Client: A phenylalanine juts from a strand of my target, near two leucines and a lysine. The protein is the polyisoprenoid-binding protein YceI from Actinokineospora, or possibly one domain of it.

The target sequence: MTAGVTPVAIELPESARYRLVPTRCSARFTVTKLGLFRVSGEFTVSSGAVSVADGVARVHAELDAASFRTAMSQRDKDIKSAKFLDVAVFPTLSYDGELVGDRIEGTLRVRDRLVPTDLALTVVHFGPDRVDATATARIDRFEAGLTKAKGIVGQFVDIALTVTLVRSEGERT

My starting minibinder, 74 residues long: SFNLPNENREINKKGSASPEEMKIVKKLLKKVLKKFSMAERKELLSDFKKLRDKHNGKPKWITELYNVTKSFVQ

Predicted structure:
């Protein structure tokens, strides 16, 4: 009887294709500095899709590596350089995973490194042509090769995602 | 190291630190500041300023760490 947001059960068709709507997506991250202060930033989601075949949902998503942004432009420039993300050579971060229950099990590619990354998924709205969801993850930035300020800035990165998926035209079950 | 990311340090808790604890914390903070760029130092100074203002300058260690950080910006 309430008007609040209620998580809904995921009910997949046997076959479907969805794509992310980048302008309705956000990818934010947070680390801790000196055990006291939080540093936050974001990437732009550039593309993504969910493909369902035989009731199995597989996820692919891409982030624009050059879009890396925090509150300090010098940090942004340093992280995007050849020492870390090397955005001139590796213009995207990519994710591939599979929906397993209320989680997505998968791998994030950062530069030439693969980082096991599981997403804890909450579906906020699940309709015939549109899905809105949030997801969280925690990754080890050292496995991603992002070792700036080791010992000062925390090893683990908390990730918060907001996504909108729309069903692709002409692909209906 | 200073307030290690995977360690829970007493620096953000209310109360006083002993003089010996403050010497250690200041030494570690200075090591951090020496590694920081000027932009990073200014960001950290802003962080400590906000923390000090939020707690009305109490406890004293907040103001002391603010002052150490400020000395690396000027």
């Amino acid at each position: 009887m309430t008007a609040g947001v209620t998580p809904v059960a995921i009910e997949l068709p046997e076959s479907a294709r969805y794509r992310l709507v980048p302008t309705r997506c956000s990818a934010r991250f947070t680390v801790t500095k000196l055990g006291l202060f939080r540093v936050s930033g974001e990437f732009t989601v550039s593309s993504g899709a969910v493909s369902v075949a035989d009731g199995v949902a597989r996820v692919h998503a891409e982030l624009d590596a050059a879009s890396f942004r925090t509150a300090m432009s010098q940090r942004d420039k340093d992280i995007k350089s050849a020492k870390f993300l090397d955005v001139a050579v590796f213009p995207t971060l990519s994710y591939d995973g599979e929906l397993v229950g209320d989680r997505i099990e998968g791998t994030l590619r950062v530069r030439d490194r693969l980082v096991p990354t599981d997403l804890a998924l909450t579906v906020v709205h699940f309709g015939p042509d549109r899905v809105d969801a949030t997801a969280t993850a925690r990754i080890d930035r050292f496995e991603a090769g992002l070792t700036k300020a080791k010992g000062i800035v925390g090893q683990f990165v908390d990730i918060a995602l907001t996504v909108t998926l729309v069903r692709s035209e002409g692909e209906r079950t | 190291s200073f307030n290690l990311p995977n360690e829970n340090r007493e620096i953000n808790k209310k109360g006083s630190a002993s003089p010996e604890e403050m010497k250690i914390v200041k030494k570690l903070l200075k090591k951090v500041l020496k590694k920081f760029s000027m932009a990073e130092r200014k960001e950290l100074l802003s962080d400590f300023k906000k923390l000090r203002d939020k707690h009305n300058g109490k406890p004293k260690w907040i103001t002391e760490l603010y002052n150490v950080t400020k000395s690396f910006v000027q």

Consultant: That is target F37, which binder L44, D47, F48 and L51 pack against from helix 3. Binder D47 and E43 form salt bridges with target K33, and E43 also pairs with target R75. Every structure here, and every gain, loss or tie, is computed rather than measured. Each candidate is compared with the parent sequence, the best design up to that point.

Client: What do the binder mutations D47→Y and L51→Q do?

Consultant: They come out far behind in the prediction, with no reliable binding arrangement. Tyrosine cannot keep the salt bridge to target K33, and glutamine puts a polar group where leucine covers target F37. Either could be responsible.

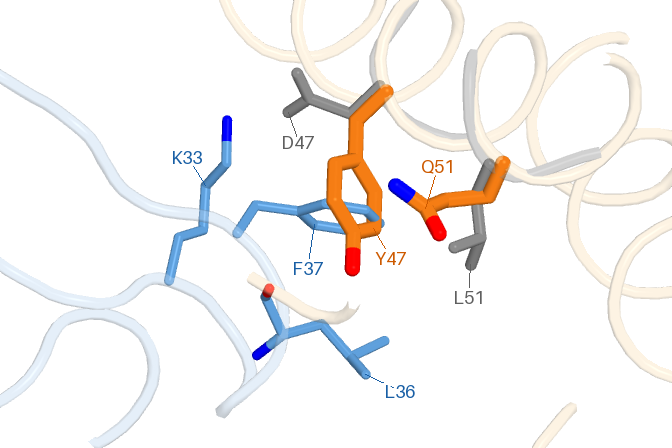
D47→Y and L51→Q overlaid on the parent pose near target K33, L36 and F37, with old side chains gray, new ones orange and target residues blue. The close-ups each come from a single predicted structure, whose polar contacts are dashed; the text goes by what most predictions agree on, which may be fewer bonds.

Client: How about N3→T, I11→Q and A39→I?

Consultant: This candidate is predicted to be deleterious. In helix 3, I39 packs against target M72, which alanine only grazes, while T3 remains marginal. In helix 1, however, Q11 gives up isoleucine's contact with target L36, a hydrophobic loss that may outweigh the gain.

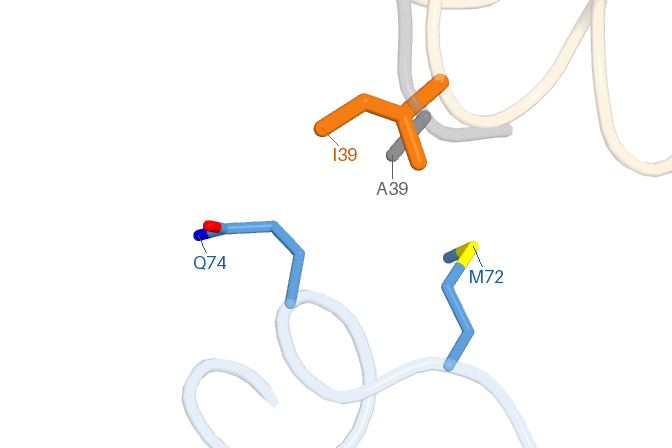
A39→I beside target M72 and Q74.

Client: And D47→L alone?

Consultant: It is predicted to be severely damaging, and the binder finds no convincing placement. Leucine could in principle cover target F37, but it offers target K33 no charge, which suggests that packing is not enough here.

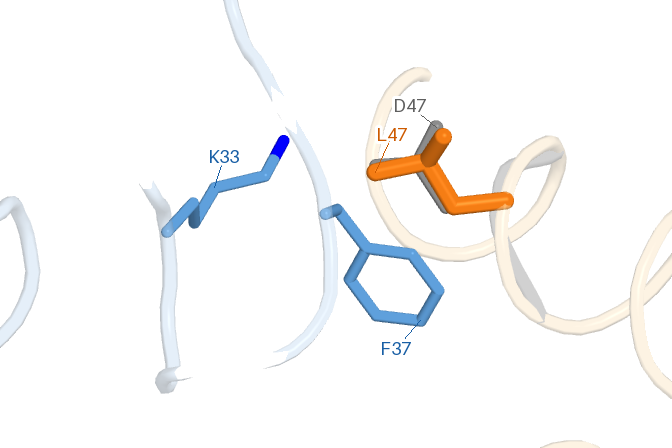
D47→L overlaid on the parent pose near target K33 and F37.

Client: What happens with F2→V, S37→Q and L44→Y?

Consultant: They fall far behind in the prediction, leaving the docking uncertain. In the parent sequence, binder F2 rests on target L34, binder S37 makes no lasting contact from its loop, and L44 sits against target L34 and F37. Tyrosine may crowd that spot, though the mutations cannot be separated.

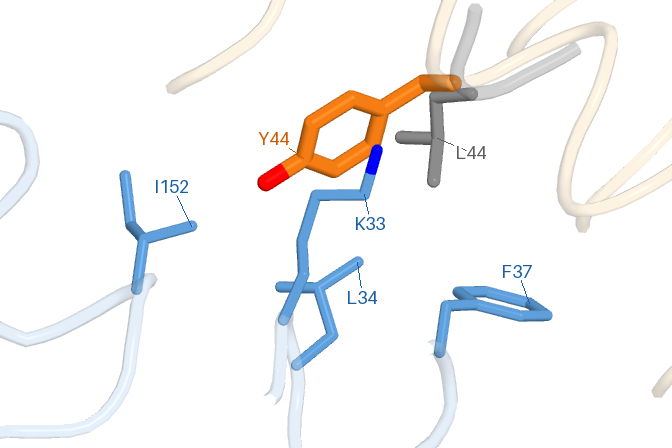
L44→Y overlaid on the parent pose among target K33, L34, F37 and I152.

Client: Suppose I take N3→F, L44→A and F48→L?

Consultant: That combination is predicted to be strongly deleterious, with no dependable complex. Binder N3 only brushes the target, but L44 and F48 both cover target F37. Shrinking them together plausibly removes too much hydrophobic surface.

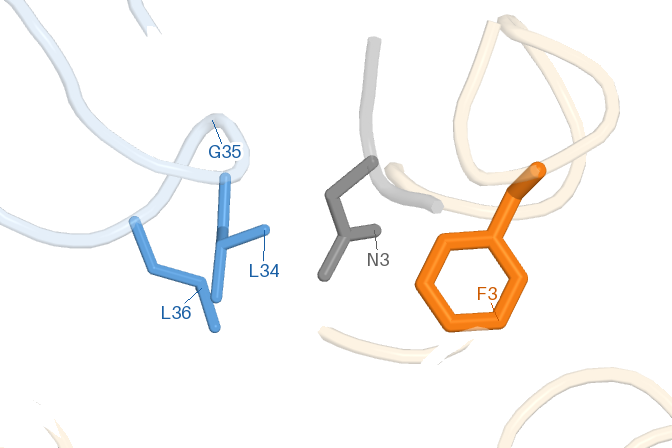
N3→F overlaid on the parent pose near target L34, G35 and L36.

Client: What about D47→N?

Consultant: It also comes out far behind, with no trustworthy predicted arrangement. Asparagine keeps roughly the shape of aspartate but lacks its charge. Together with the leucine result, this points to the salt bridge with target K33 as what matters.

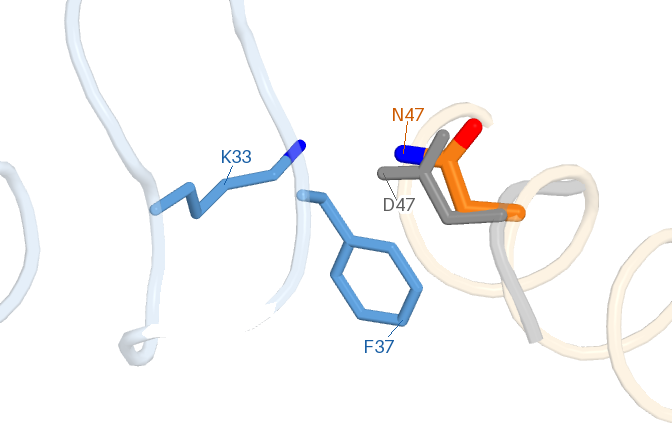
D47→N overlaid on the parent pose near target K33 and F37.

Client: How do N12→Y, A39→P and E40→Y fare?

Consultant: They come out far ahead in the prediction and become part of the parent sequence. The binder shifts position. Y12 packs on target L36, as asparagine does, and P39, near the start of helix 3, settles against target Q74. Where E40 meets only target M72, Y40 also lies against R75 and hydrogen-bonds to D78. A ring with a polar tip seems suited to that mixed surface, but the credit belongs to the group.

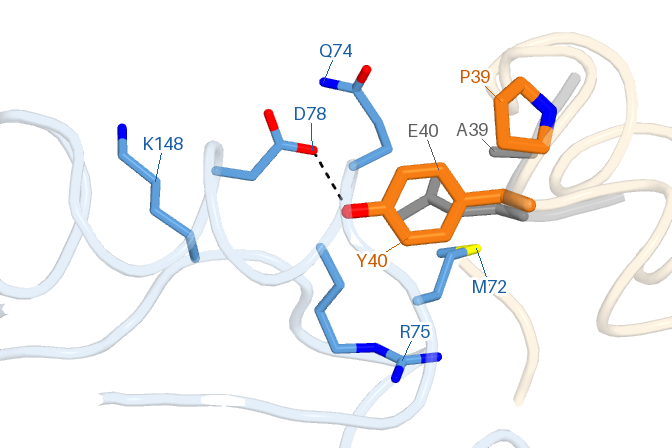
E40→Y and A39→P near target M72, Q74, R75 and D78.

Client: And V32→I?

Consultant: It is predicted to be neutral, so valine stays. From helix 2, valine reaches target L34 and I152, while isoleucine keeps only I152. The extra carbon apparently adds nothing useful.

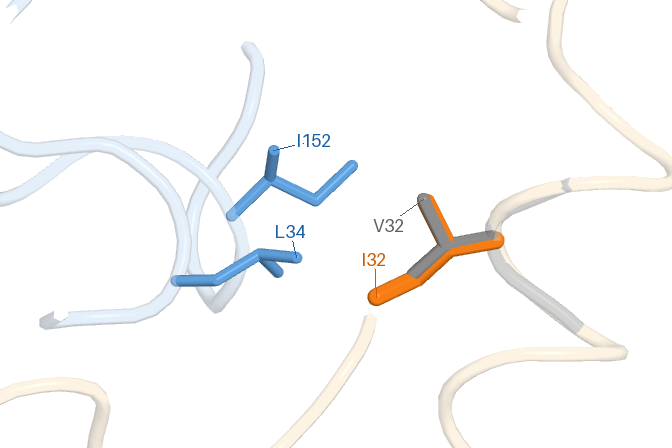
V32→I beside target L34 and I152.

Client: What does F2→I do?

Consultant: The prediction has it tolerated, about level, and it is not adopted. In the current parent sequence, F2 packs on target L34 and shares a backbone hydrogen bond with target G151. Isoleucine holds neither, so these contacts from the binder's tip seem dispensable.

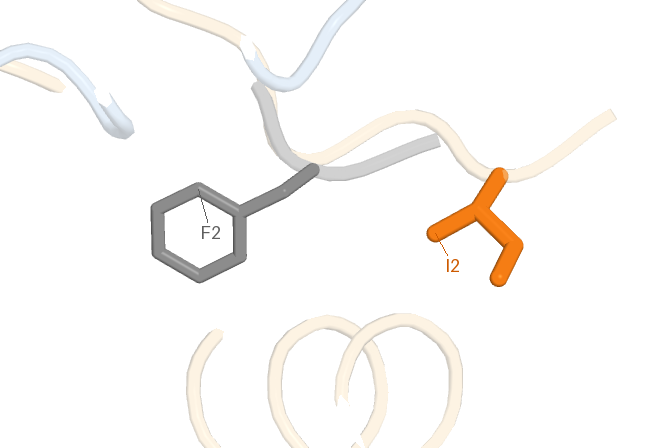
F2→I, with the old binder overlaid on the new pose and no target residue close enough to draw.

Client: And E10→R?

Consultant: This one is predicted to be beneficial, and it is carried forward. Neither side chain makes steady contact with the target from this spot in helix 1. Nearby, though, binder L4 and P5 gain packing on target L34, and P5 on G151. The effect may be indirect, and the contacts do not reveal its cause.

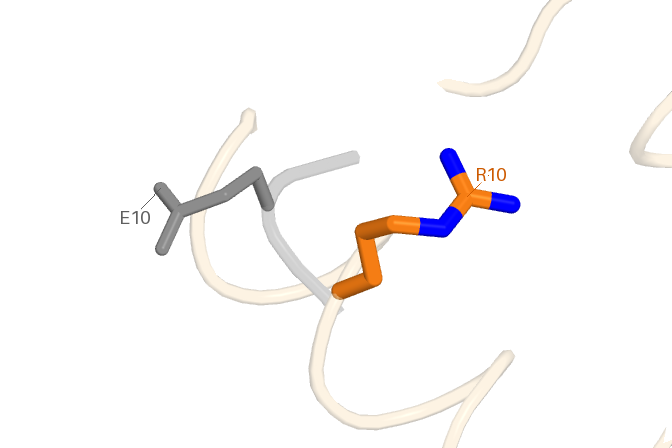
E10→R, with no target residue close enough to draw.

Client: What about R9→T, L29→M and D47→Y?

Consultant: They are predicted to be heavily damaging, and no credible docking emerges. Binder R9 normally rests on target G35, and L29 in helix 2 just skims target L34. Losing the charge facing target K33 could be explanation enough, given the single mutations at D47.

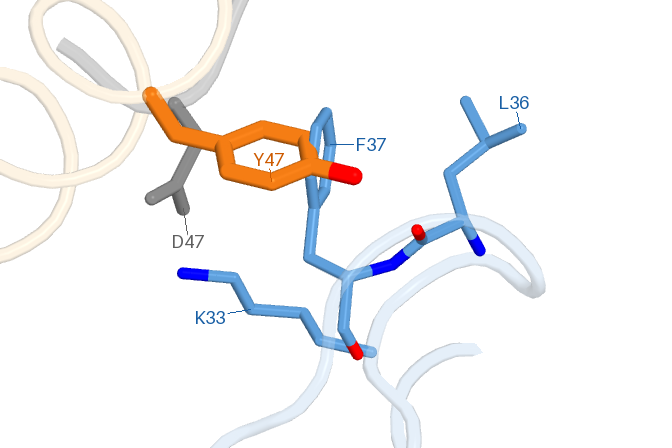
D47→Y overlaid on the parent pose near target K33, L36 and F37.

Client: And L29→P with L44→I?

Consultant: The pair lands far behind in the prediction. The binder shifts, and I44 merely grazes target K33 instead of packing on L34 and F37. Binder L4, V32 and F48 find new contacts, but P5 loses its packing and N8 its hydrogen bond to the backbone of target L34. Proline may distort helix 2, or isoleucine's branching may fit poorly.

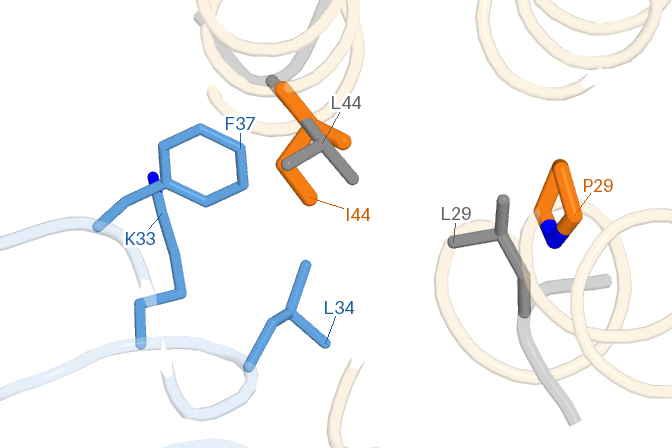
L44→I and L29→P with target K33, L34 and F37.

Client: How do Y40→W, E43→L and L44→T compare?

Consultant: They are predicted to be highly deleterious, with the binder's placement unresolved. Tryptophan lacks the hydroxyl suited to target D78, leucine cannot form salt bridges with target K33 and R75, and threonine offers less hydrophobic surface to target L34 and F37. Any of these could contribute.

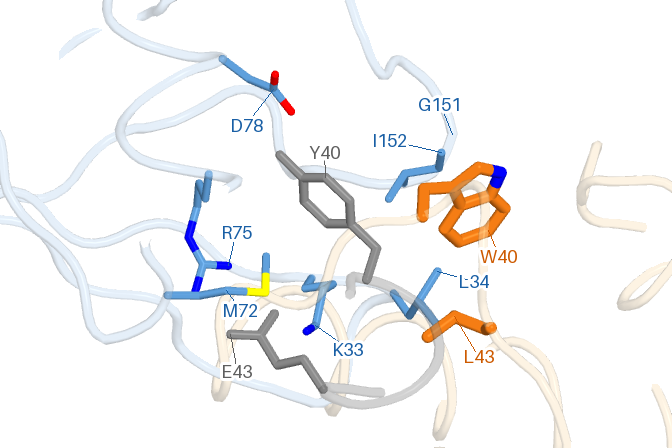
Y40→W and E43→L overlaid on the parent pose near target K33, M72, R75 and D78.

Client: What of L4→S and Y40→H?

Consultant: This candidate trails far behind in the prediction. H40 still packs on target M72 and R75 but loses the hydrogen bond to D78. S4 leaves target L34, and the P5 packing and N8 hydrogen bond disappear, although Y12 gains a bond to that leucine's backbone. Both regions lose contacts, so the blame may be shared.

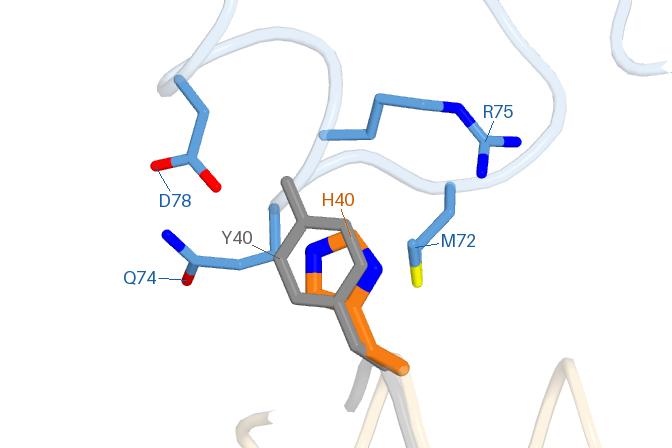
Y40→H near target M72, Q74, R75 and D78.

Client: And R9→L, E43→F and F48→M?

Consultant: Together they are predicted to be very damaging, yielding no reliable complex. Phenylalanine removes the charge that pairs with target K33 and R75, a likely cost. The binder side chains lying on target G35, L36 and F37 change too, so the cause remains open.

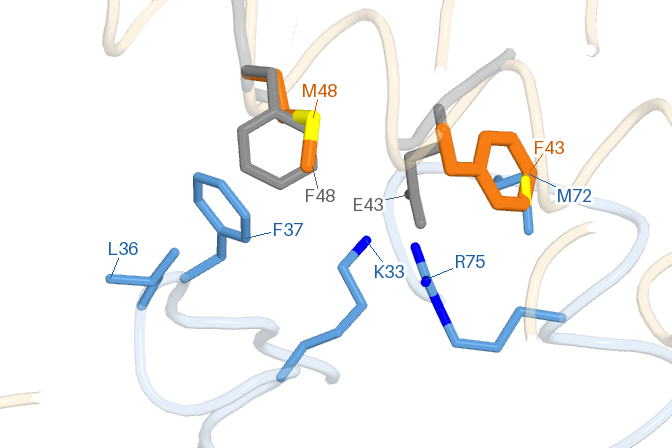
E43→F and F48→M overlaid on the parent pose near target K33, L36, F37 and R75.

Client: What about R9→D with F48→M?

Consultant: They come out far behind in the prediction. D9 loses contact with target G35, and M48 keeps target F37 but not L36. The P5 packing and N8 hydrogen bond also go. The short acid may unsettle helix 1, or methionine may cover too little.

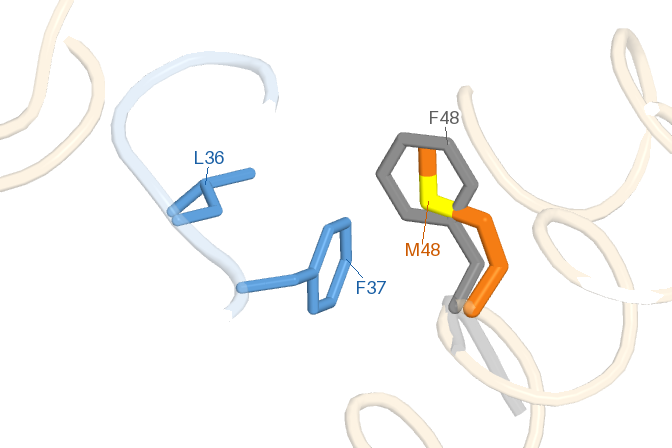
F48→M beside target L36 and F37.

Client: How about N8→L and F48→W?

Consultant: These are predicted to be advantageous, and both join the parent sequence. L8 trades asparagine's hydrogen bond to the backbone of target L34 for packing on that residue, while still touching L36. W48 meets target L36 and F37 as phenylalanine does, with a larger ring. Fuller hydrophobic coverage probably helps, though neither mutation is isolated.

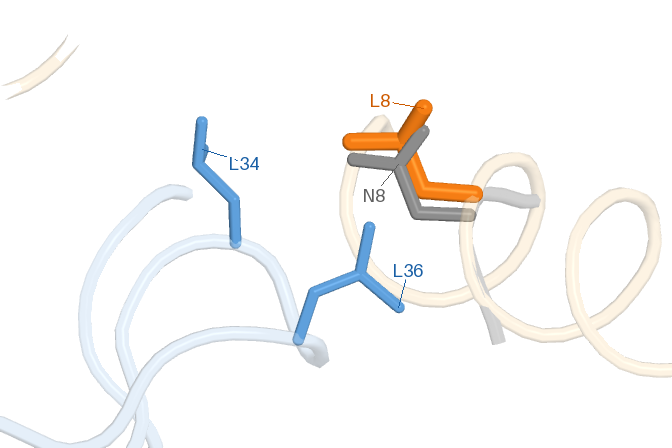
N8→L beside target L34 and L36.

Client: And L4→I with L8→Q?

Consultant: That pair is predicted to be deleterious and is not kept. I4 still packs on target L34, but Q8 only brushes it and loses L36. The polar glutamine is the likelier cause.

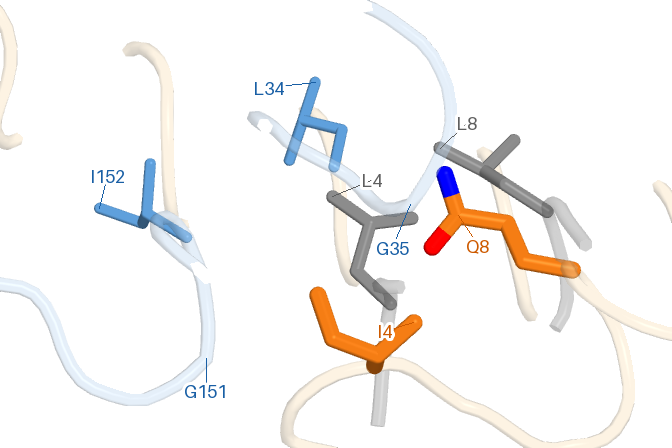
L4→I and L8→Q, with the old binder overlaid on the new pose, near target L34, G35, G151 and I152.

Client: Which design is best overall?

Consultant: The one carrying N8→L, E10→R, N12→Y, A39→P, E40→Y and F48→W. It comes out far ahead of the start in the prediction, with a confidently modelled interface.

Its sequence: SFNLPNELRRIYKKGSASPEEMKIVKKLLKKVLKKFSMPYRKELLSDWKKLRDKHNGKPKWITELYNVTKSFVQ

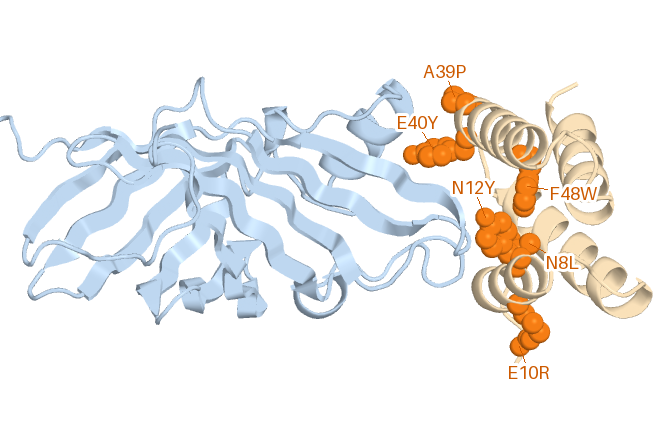
The whole final complex, with the target pale blue, the binder pale orange and side chains that differ from the start as orange spheres.

Client: So what does this target want from a binder?

Consultant: The predictions favor acidic side chains facing target K33 and R75. The evidence is clearest for binder D47, while E43 changes only alongside other positions. They also favor broad hydrophobic coverage of target L34, L36 and F37, supplied by binder L4, P5, L8, Y12, L44, W48 and L51. Binder V32 and F36 cover target I152, and R9 lies on target G35, with R10 apparently helping indirectly. At the target's helix, the favored pairing is binder P39 against Q74 and Y40 reaching D78.

Above all, avoid removing the charge at binder position 47. With less certainty, since these mutations come in groups, avoid replacing L44 or R9, shrinking the aromatic residues at 40 and 48, or putting serine or glutamine in place of the leucines that cover the hydrophobic patch.